The target was phosphinothricin N-acetyltransferase, an enzyme that inactivates the herbicide phosphinothricin by acetylating it. The site for the nanobody binder ran across one face of a helix and into the neighbouring loops and strands.

Target sequence: MPGTAEVQVRPGVEEDLKPLTDLYNHYVRETPITFDTEPFTPEERRPWLLSHPEDGPYRLRVATDAESQEILGYATSSPYRAKPAYATSVETTVYVAPGAGGRGIGSLLYASLFDALAAEDLHRAYAGIAQPNEASARLHARFGFRHVGTYREVGRKFGRYWDVAWYERPL

Starting nanobody: QLQLVESGGGLVQAGGSLRLSCTASGSVDNWGWFRQGPGKEREFVAVIFALTGRTYYVDSVKGRFTISRDNAKNTLYLQMNSLKSEDTAVYYCAAVVNGILAYTVYWGKGTRVTVSS

Predicted structure:
């Protein structure tokens, strides 16, 4: 798939619900990158999609292959916490489709996401990264995140305990 | 664990109204209603988001159903007006709780709504 394919990044839309759910479910079943352990139906994820409107601080950016229209990944900003004092802080996530690695998809998604957030009344972004994940650490460093600390053995999945490293950047 | 208890279901004639309630045992970020009709998959009905106050509805219920909440009672409501036979379903309260690297949906046991023509 590499070589000739152009990657486009756009806001998420209603039609993305099923393929984005399928992508997330791959990570639910196969990885510690999410601590969810049971896959979702698309309808169960509809509130997640709806929580990322086209305007404001909570966005969804979707990367597609220009030729095939296949979804290659997505990135979001979401509330850090549901209290008013946290309203200027967001948590960011990025998910790259299986088989789409090594194409710079995460960088395109984060570039698009942070560009969309530039005019918003935000102060800090935070990201939690299940360990180990060198590729994610490099991506976050590239976008100006720095390591804050690591929650040791905070999650259990696949009969193991997993660390979560937290990163922050100014907005 | 977070527990959700629904009430208010029943038998009602087409054109009638019902009010569903759901009480949560703890803090909820976002909550909503889903329903499952005979022989169908569970489908989204409505959601209310705590931080933004925004509400969303499936098109088939817009203008007829109203989602609301009472934070003091930790209770979610669904006011269902102008009911149609197509609204017959088991209605589930759902709470979405975001955690560290997780998107968790908690479900109530459901309350049955039957709309007779």
């Amino acid at each position: 798939m590499p070589g000739t394919a152009e990657v486009q990044v756009r806001p998420g839309v209603e039609e993305d619900l099923k393929p984005l759910t399928d992508l997330y479910n791959h990570y639910v079943r196969e990885t510690p990158i999410t601590f969810d352990t049971e896959p979702f139906t698309p309808e169960e994820r509809r509130p997640w999609l709806l929580s990322h409107p086209e305007d404001g601080p909570y966005r969804l950016r979707v990367a597609t292959d220009a030729e095939s229209q296949e979804i290659l990944g997505y990135a979001t900003s979401s509330p850090y916490r549901a209290k008013p004092a946290y309203a200027t802080s967001v948590e960011t996530t990025v998910y790259v489709a299986p088989g789409a690695g090594g194409r710079g998809i995460g960088s395109l998604l984060y570039a698009s996401l942070f560009d969309a957030l530039a005019a918003e009344d935000l102060h800090r972004a935070y990201a939690g990264i299940a360990q180990p994940n060198e590729a994610s650490a490099r991506l976050h460093a590239r976008f100006g995140f720095r390591h804050v600390g690591t929650y040791r053995e905070v999650g259990r999945k696949f009969g193991r305990y997993w660390d979560v490293a937290w990163y922050e950047r100014p907005l | 664990q977070l527990q959700l208890v629904e009430s208010g279901g029943g038998l009602v004639q087409a054109g009638g109204s019902l009010r569903l309630s759901c009480t949560a045992s703890g803090s909820v970020d976002n909550w909503g209603w889903f329903r499952q009709g005979p022989g169908k998959e569970r489908e989204f009905v409505a959601v209310i988001f705590a931080l933004t106050g925004r509400t969303y509805y499936v098109d088939s219920v817009k203008g007829r159903f109203t989602i609301s909440r009472d934070n003091a009672k930790n209770t979610l409501y669904l006011q269902m007006n102008s009911l149609k036979s197509e609204d017959t379903a088991v209605y589930y309260c759902a709470a979405v709780v975001n955690g560290i690297l997780a998107y968790t949906v908690y479900w109530g046991k459901g309350t049955r709504v039957t709309v007779s023509s």

The target's helix presented E44, P47, W48, L50 and S51, flanked by loops carrying F35, F40 and Y58, while its strands contributed G128, A130 and V164. Residues are numbered sequentially along each chain, with no antibody scheme. All structures and outcomes were computed, and none was confirmed by experiment.

## Position 56

The binder swap Y56->L ranked far worse than the starting design. Tyrosine had rested against the target's L50, which leucine only grazed. Binder F44, F49 and T52 also lost contacts, despite gains at L51 and I100, so the ring may have helped seat the nanobody along the helix.

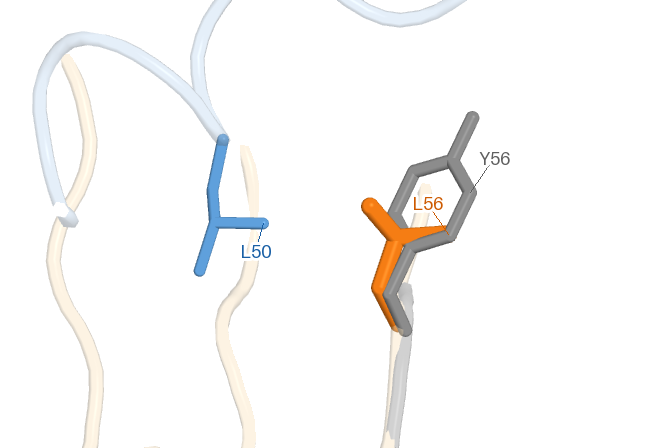
Y56->L beside target L50, with the old binder laid onto the new pose, the old side chain gray, the new one orange and the target's residue blue. Dashes in these pictures mark polar contacts in a single prediction; the text follows the consensus of the predictions, so the two can differ.

## Position 101

L101->M left the ranking about level and was not kept. Methionine preserved leucine's backbone hydrogen bonds to target T34 and F35 and its packing against F35, G128, A130 and V164, while also reaching I33. A flexible, nonpolar side chain seemed an adequate substitute.

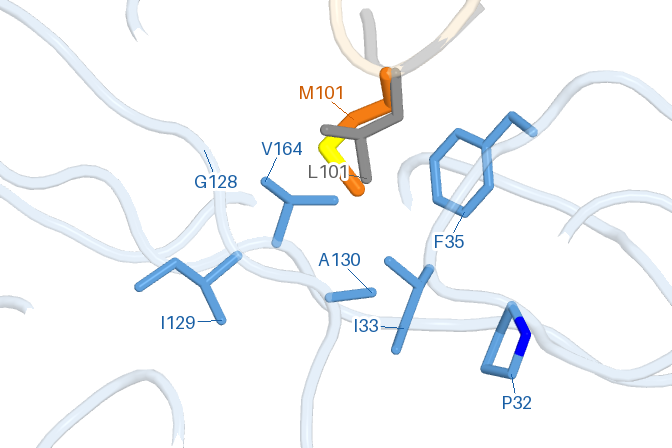
L101->M among target I33, F35, G128, A130 and V164.

## Positions 49 and 102

Together, F49->E and A102->I ranked far worse. Binder F49 had covered target P47, L50 and S51, and A102 had lightly touched target F35 and D36. The variant could not be placed reliably on the target. A charge against a largely nonpolar patch or crowding at 102 could have been responsible.

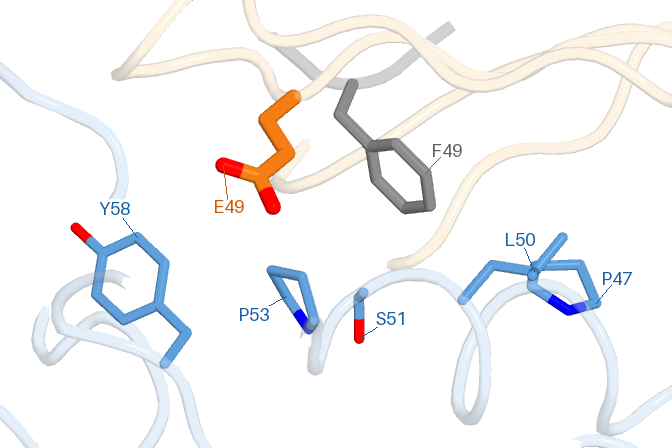
F49->E with target P47, L50, S51, P53 and Y58.

## Positions 101 and 103

The variant with L101->E and Y103->G ranked far worse. It put a charge where leucine had met nonpolar surface and removed a ring that had lain against target F40, R45 and W48. No dependable pose emerged, and the effects of the swaps could not be separated.

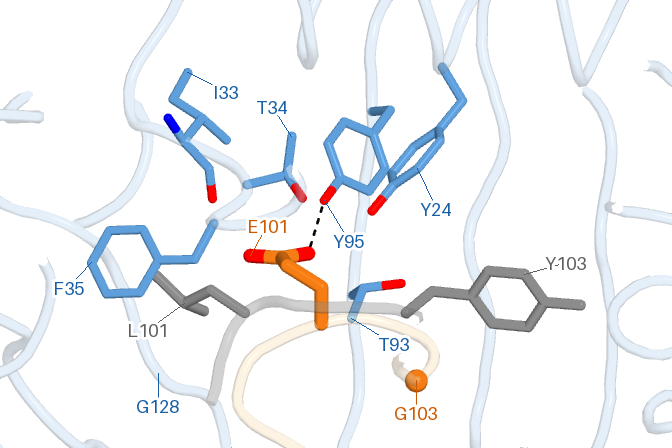
L101->E and Y103->G with target Y24, I33, T34, F35 and G128.

## Position 49

On its own, F49->N ranked far worse, and the binder's placement was again uncertain. Asparagine is neutral, so this loss needed no added charge. A small polar amide probably could not replace the phenyl ring over target P47 and L50.

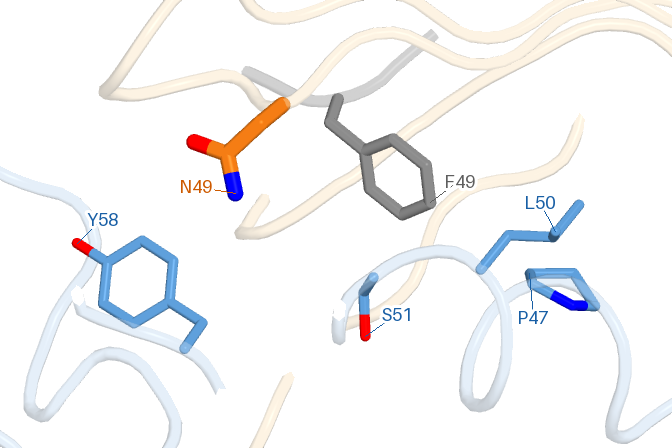
F49->N with target P47, L50, S51 and Y58.

## Position 102

A102->G ranked worse, leaving the start as the best design so far. Alanine had brushed target F35 and D36, and glycine made similarly faint contact with Y24, T34 and D36. These contacts explained little, though glycine may have loosened the loop between binder L101 and Y103.

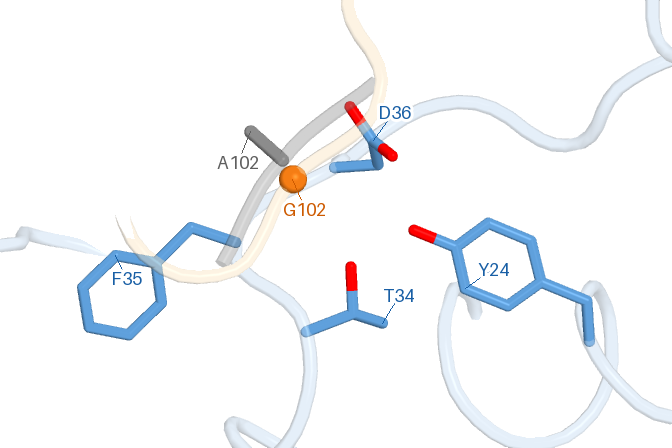
A102->G near target Y24, T34, F35 and D36.

## Positions 52 and 98

Combining T52->Q with N98->R ranked better, and both swaps were carried forward. Glutamine kept threonine's contact with target Y58 and added a hydrogen bond to the backbone of target S51. Binder N98 had lacked a steady partner, whereas arginine just reached target S78, P79 and E91, where the acidic glutamate may have suited its positive charge. This variant alone could not show which swap mattered.

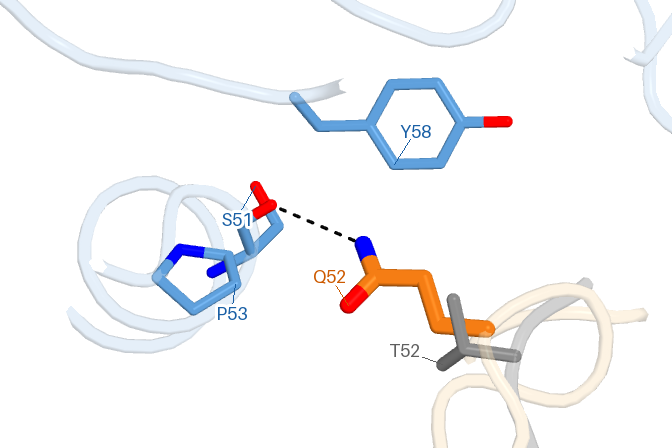
T52->Q near target S51, P53 and Y58.

## Positions 29 and 51

D29->S with L51->D made little difference to the ranking, and neither was retained. Binder residue 29 skimmed target A82 in both forms. At 51, leucine's packing against target P79 and A82 gave way to an aspartate contact with Y58, which binder Q52 lost. This part of the interface appeared able to rearrange.

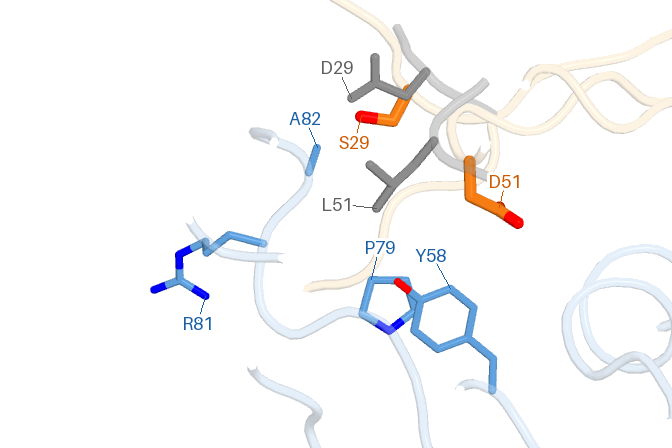
L51->D and D29->S with target Y58, P79, R81 and A82.

## Position 49 revisited

F49->R ranked far worse than the best design so far and gave no trustworthy pose. Arginine's long, charged side chain thus fared like glutamate and asparagine. The likely common cause was the loss of a broad hydrophobic face against the target's helix.

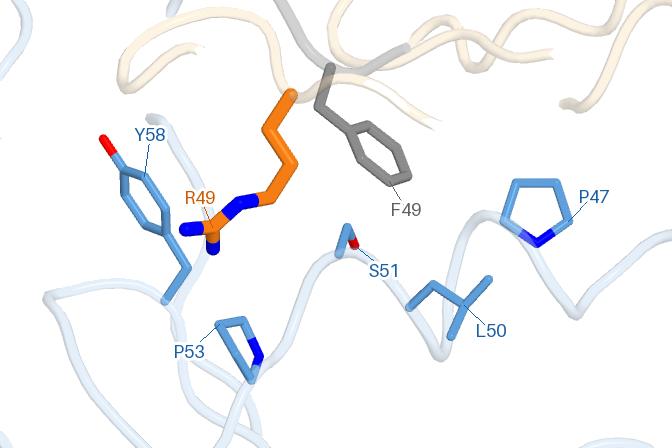
F49->R with target P47, L50, S51, P53 and Y58.

## Positions 102 and 103

Pairing A102->G with Y103->Q ranked worse. The backbone hydrogen bond from binder 103 to target D36 survived, but glutamine lost tyrosine's packing against target F40, R45 and W48 and its hydrogen bond to the E44 backbone. Since A102->G had already ranked worse alone, glutamine's share of the decline was unclear.

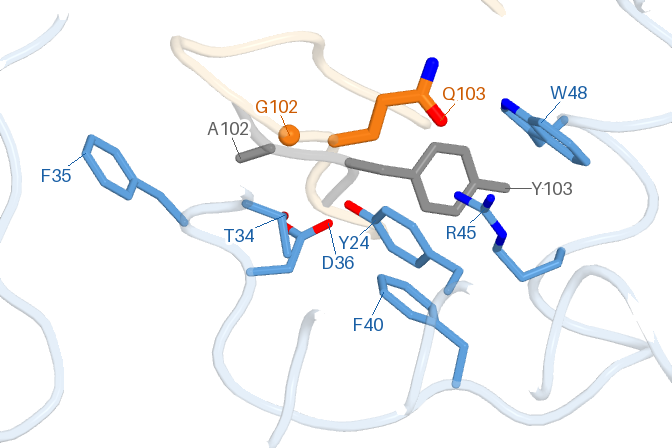
Y103->Q and A102->G with target F35, D36, F40, R45 and W48.

## Position 103

The single swap Y103->G ranked far worse. Glycine still bonded through its backbone to target D36, but all the other contacts of the tyrosine disappeared, and new packing by binder L51 and I100 did not compensate. The ring's fit against target F40 and W48 probably mattered, and glycine may also have made the loop too flexible.

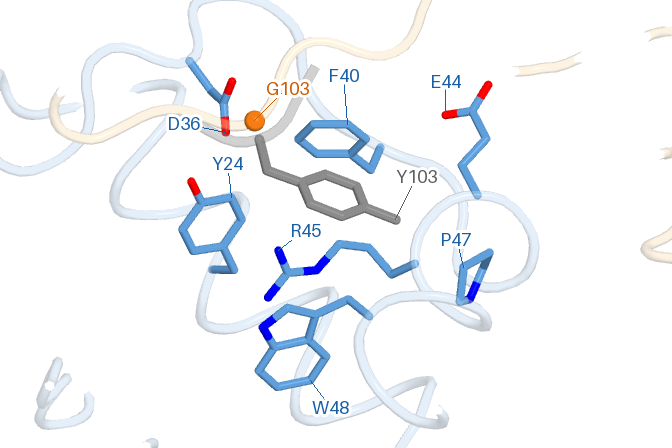
Y103->G with target D36, F40, E44, R45 and W48.

## Position 105

With V105->I the design ranked better, and the swap was kept. Valine had scarcely reached target F40, while isoleucine settled against both F40 and E44. Its extra carbon apparently filled a small gap while preserving valine's branched, nonpolar character.

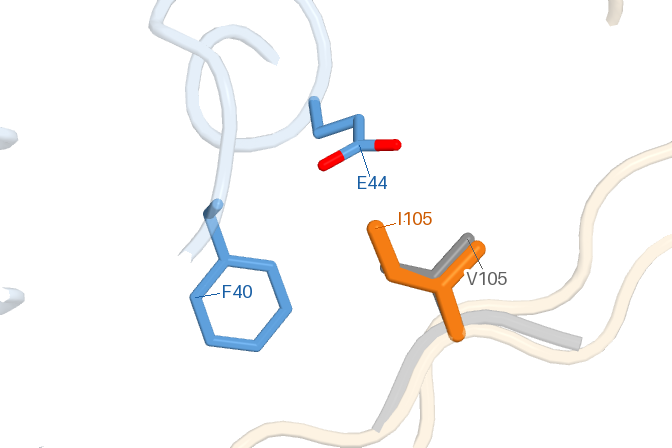
V105->I beside target F40 and E44.

## Position 52

Reverting with Q52->T ranked about the same, so glutamine stayed. Threonine held the contact with target Y58 without the hydrogen bond to the target's S51 backbone. That bond therefore seemed dispensable, which pointed to N98->R as the likelier source of the earlier paired gain.

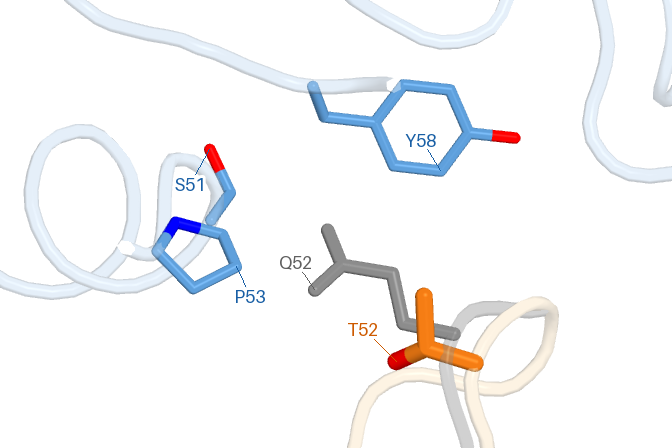
Q52->T near target S51, P53 and Y58.

## Positions 47 and 54

V47->L plus R54->F ranked far worse. Leucine pressed more closely on target P47 and L50 than valine had, while phenylalanine gave up arginine's contact with target P53 and its salt bridge to D55. Binder F44 and F49 both lost their packing against target P47. The larger leucine may have displaced those rings, although neither swap was tested alone.

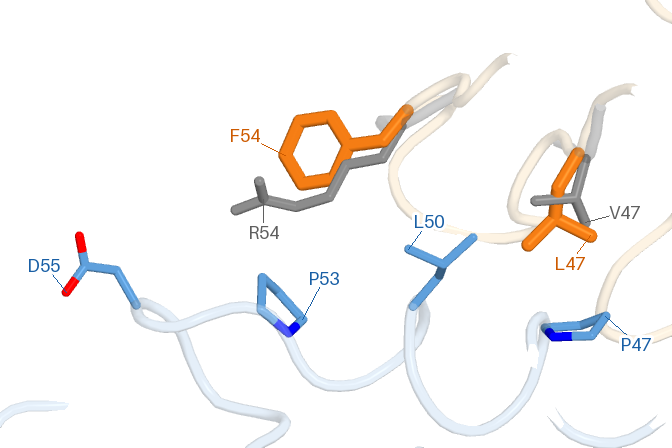
V47->L and R54->F with target P47, L50, P53 and D55.

## Positions 28 and 30

The variant carrying V28->Y and N30->S ranked better and became the best design so far. Neither old residue had touched the target steadily, and the new ones did so only lightly, tyrosine at target A82 and serine at P47. Binder L51 gained contact with target K83, while binder D29 and Q52 lost contacts. A small shift of the binder's loops was possible, but the contacts did not clearly explain the gain or assign it to either swap.

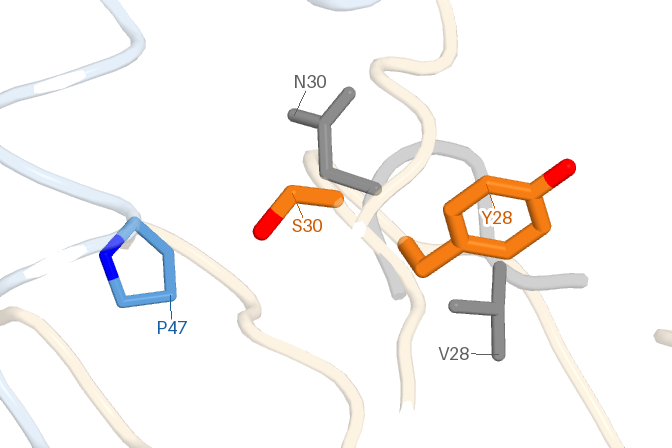
V28->Y and N30->S with target P47.

## Position 52 revisited

Q52->L produced no real change in rank and was not adopted. Leucine lay against target Y58, as glutamine and threonine had. That contact seemed to accept polar and nonpolar side chains alike.

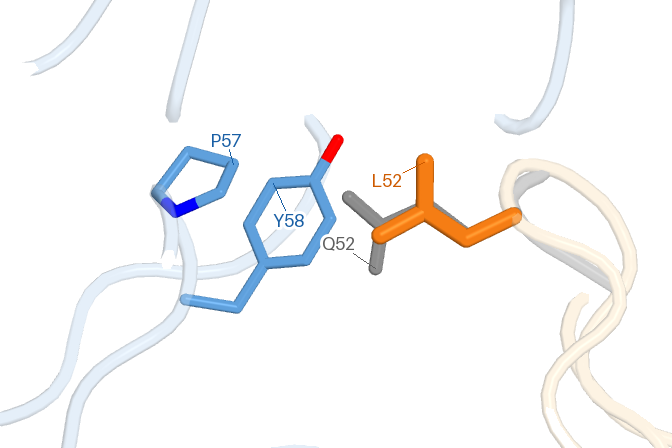
Q52->L beside target P57 and Y58.

## Position 101 revisited

L101->Y ranked worse. Tyrosine formed hydrogen bonds to the backbone of target I33 and A130, but the bond to T34 was lost, and neither it nor binder I100 remained against target V164. The rigid, polar-tipped ring probably fitted this pocket less well than leucine or methionine, despite its new bonds.

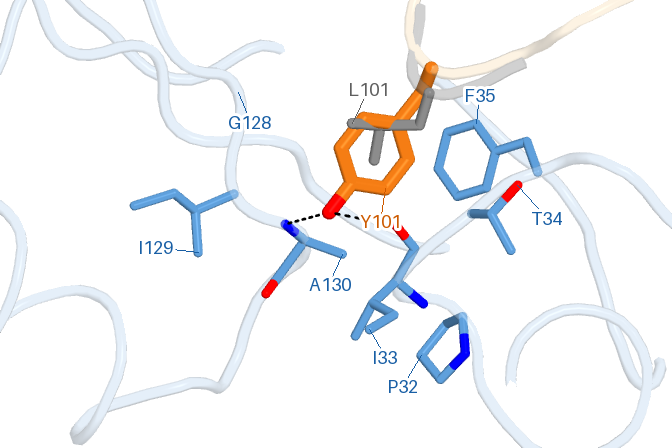
L101->Y among target I33, T34, F35, G128, I129 and A130.

## Position 54

After R54->H the ranking was essentially unchanged, and arginine was retained. Histidine found no steady partner, giving up both target P53 and the salt bridge to D55 at little cost. Losing those contacts was thus unlikely to explain the drop with V47->L and R54->F, which left the leucine or the phenylalanine itself as suspects.

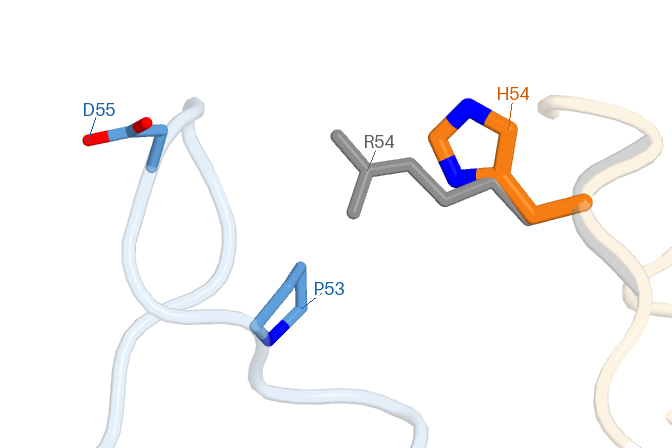
R54->H near target P53 and D55.

## The resulting design

The best design overall carried V28->Y, N30->S, T52->Q, N98->R and V105->I. It ranked far better than the start and had a confidently predicted interface, in which binder R98 formed a salt bridge with target E91 and a hydrogen bond to the backbone of target P79.

Final nanobody: QLQLVESGGGLVQAGGSLRLSCTASGSYDSWGWFRQGPGKEREFVAVIFALQGRTYYVDSVKGRFTISRDNAKNTLYLQMNSLKSEDTAVYYCAAVVRGILAYTIYWGKGTRVTVSS

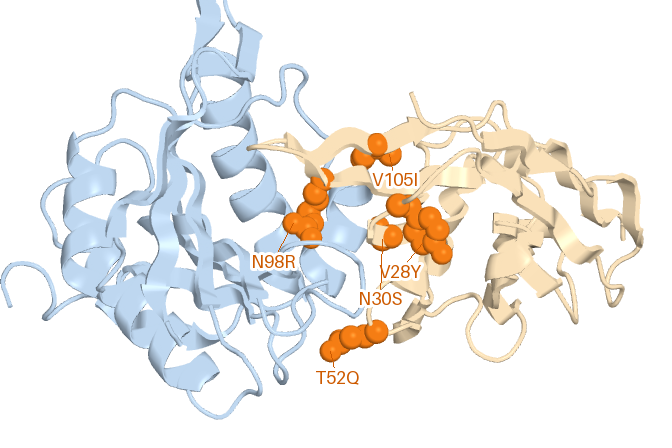
The whole final complex, with the target pale blue, the binder pale orange and the side chains that differ from the start as orange spheres.

## What the target favored

The predictions favored an aromatic surface against the target's helix, with binder F49 over target P47 and L50, Y56 beside target L50, and Y103 against target F40 and W48. The pocket around target F35 and A130 preferred leucine or methionine at binder 101. Isoleucine outranked valine at 105, and arginine at 98, facing target E91, probably helped. Binder Y28 and S30 were supported only as a pair.

Binder position 52 accepted threonine, glutamine or leucine, and 54 tolerated histidine, so a modelled hydrogen bond or salt bridge did not by itself mark a residue as important. The predictions disfavored polar or charged residues at 49, leucine at 56, tyrosine at 101, glycine at 102 or 103, and leucine at 47 combined with phenylalanine at 54.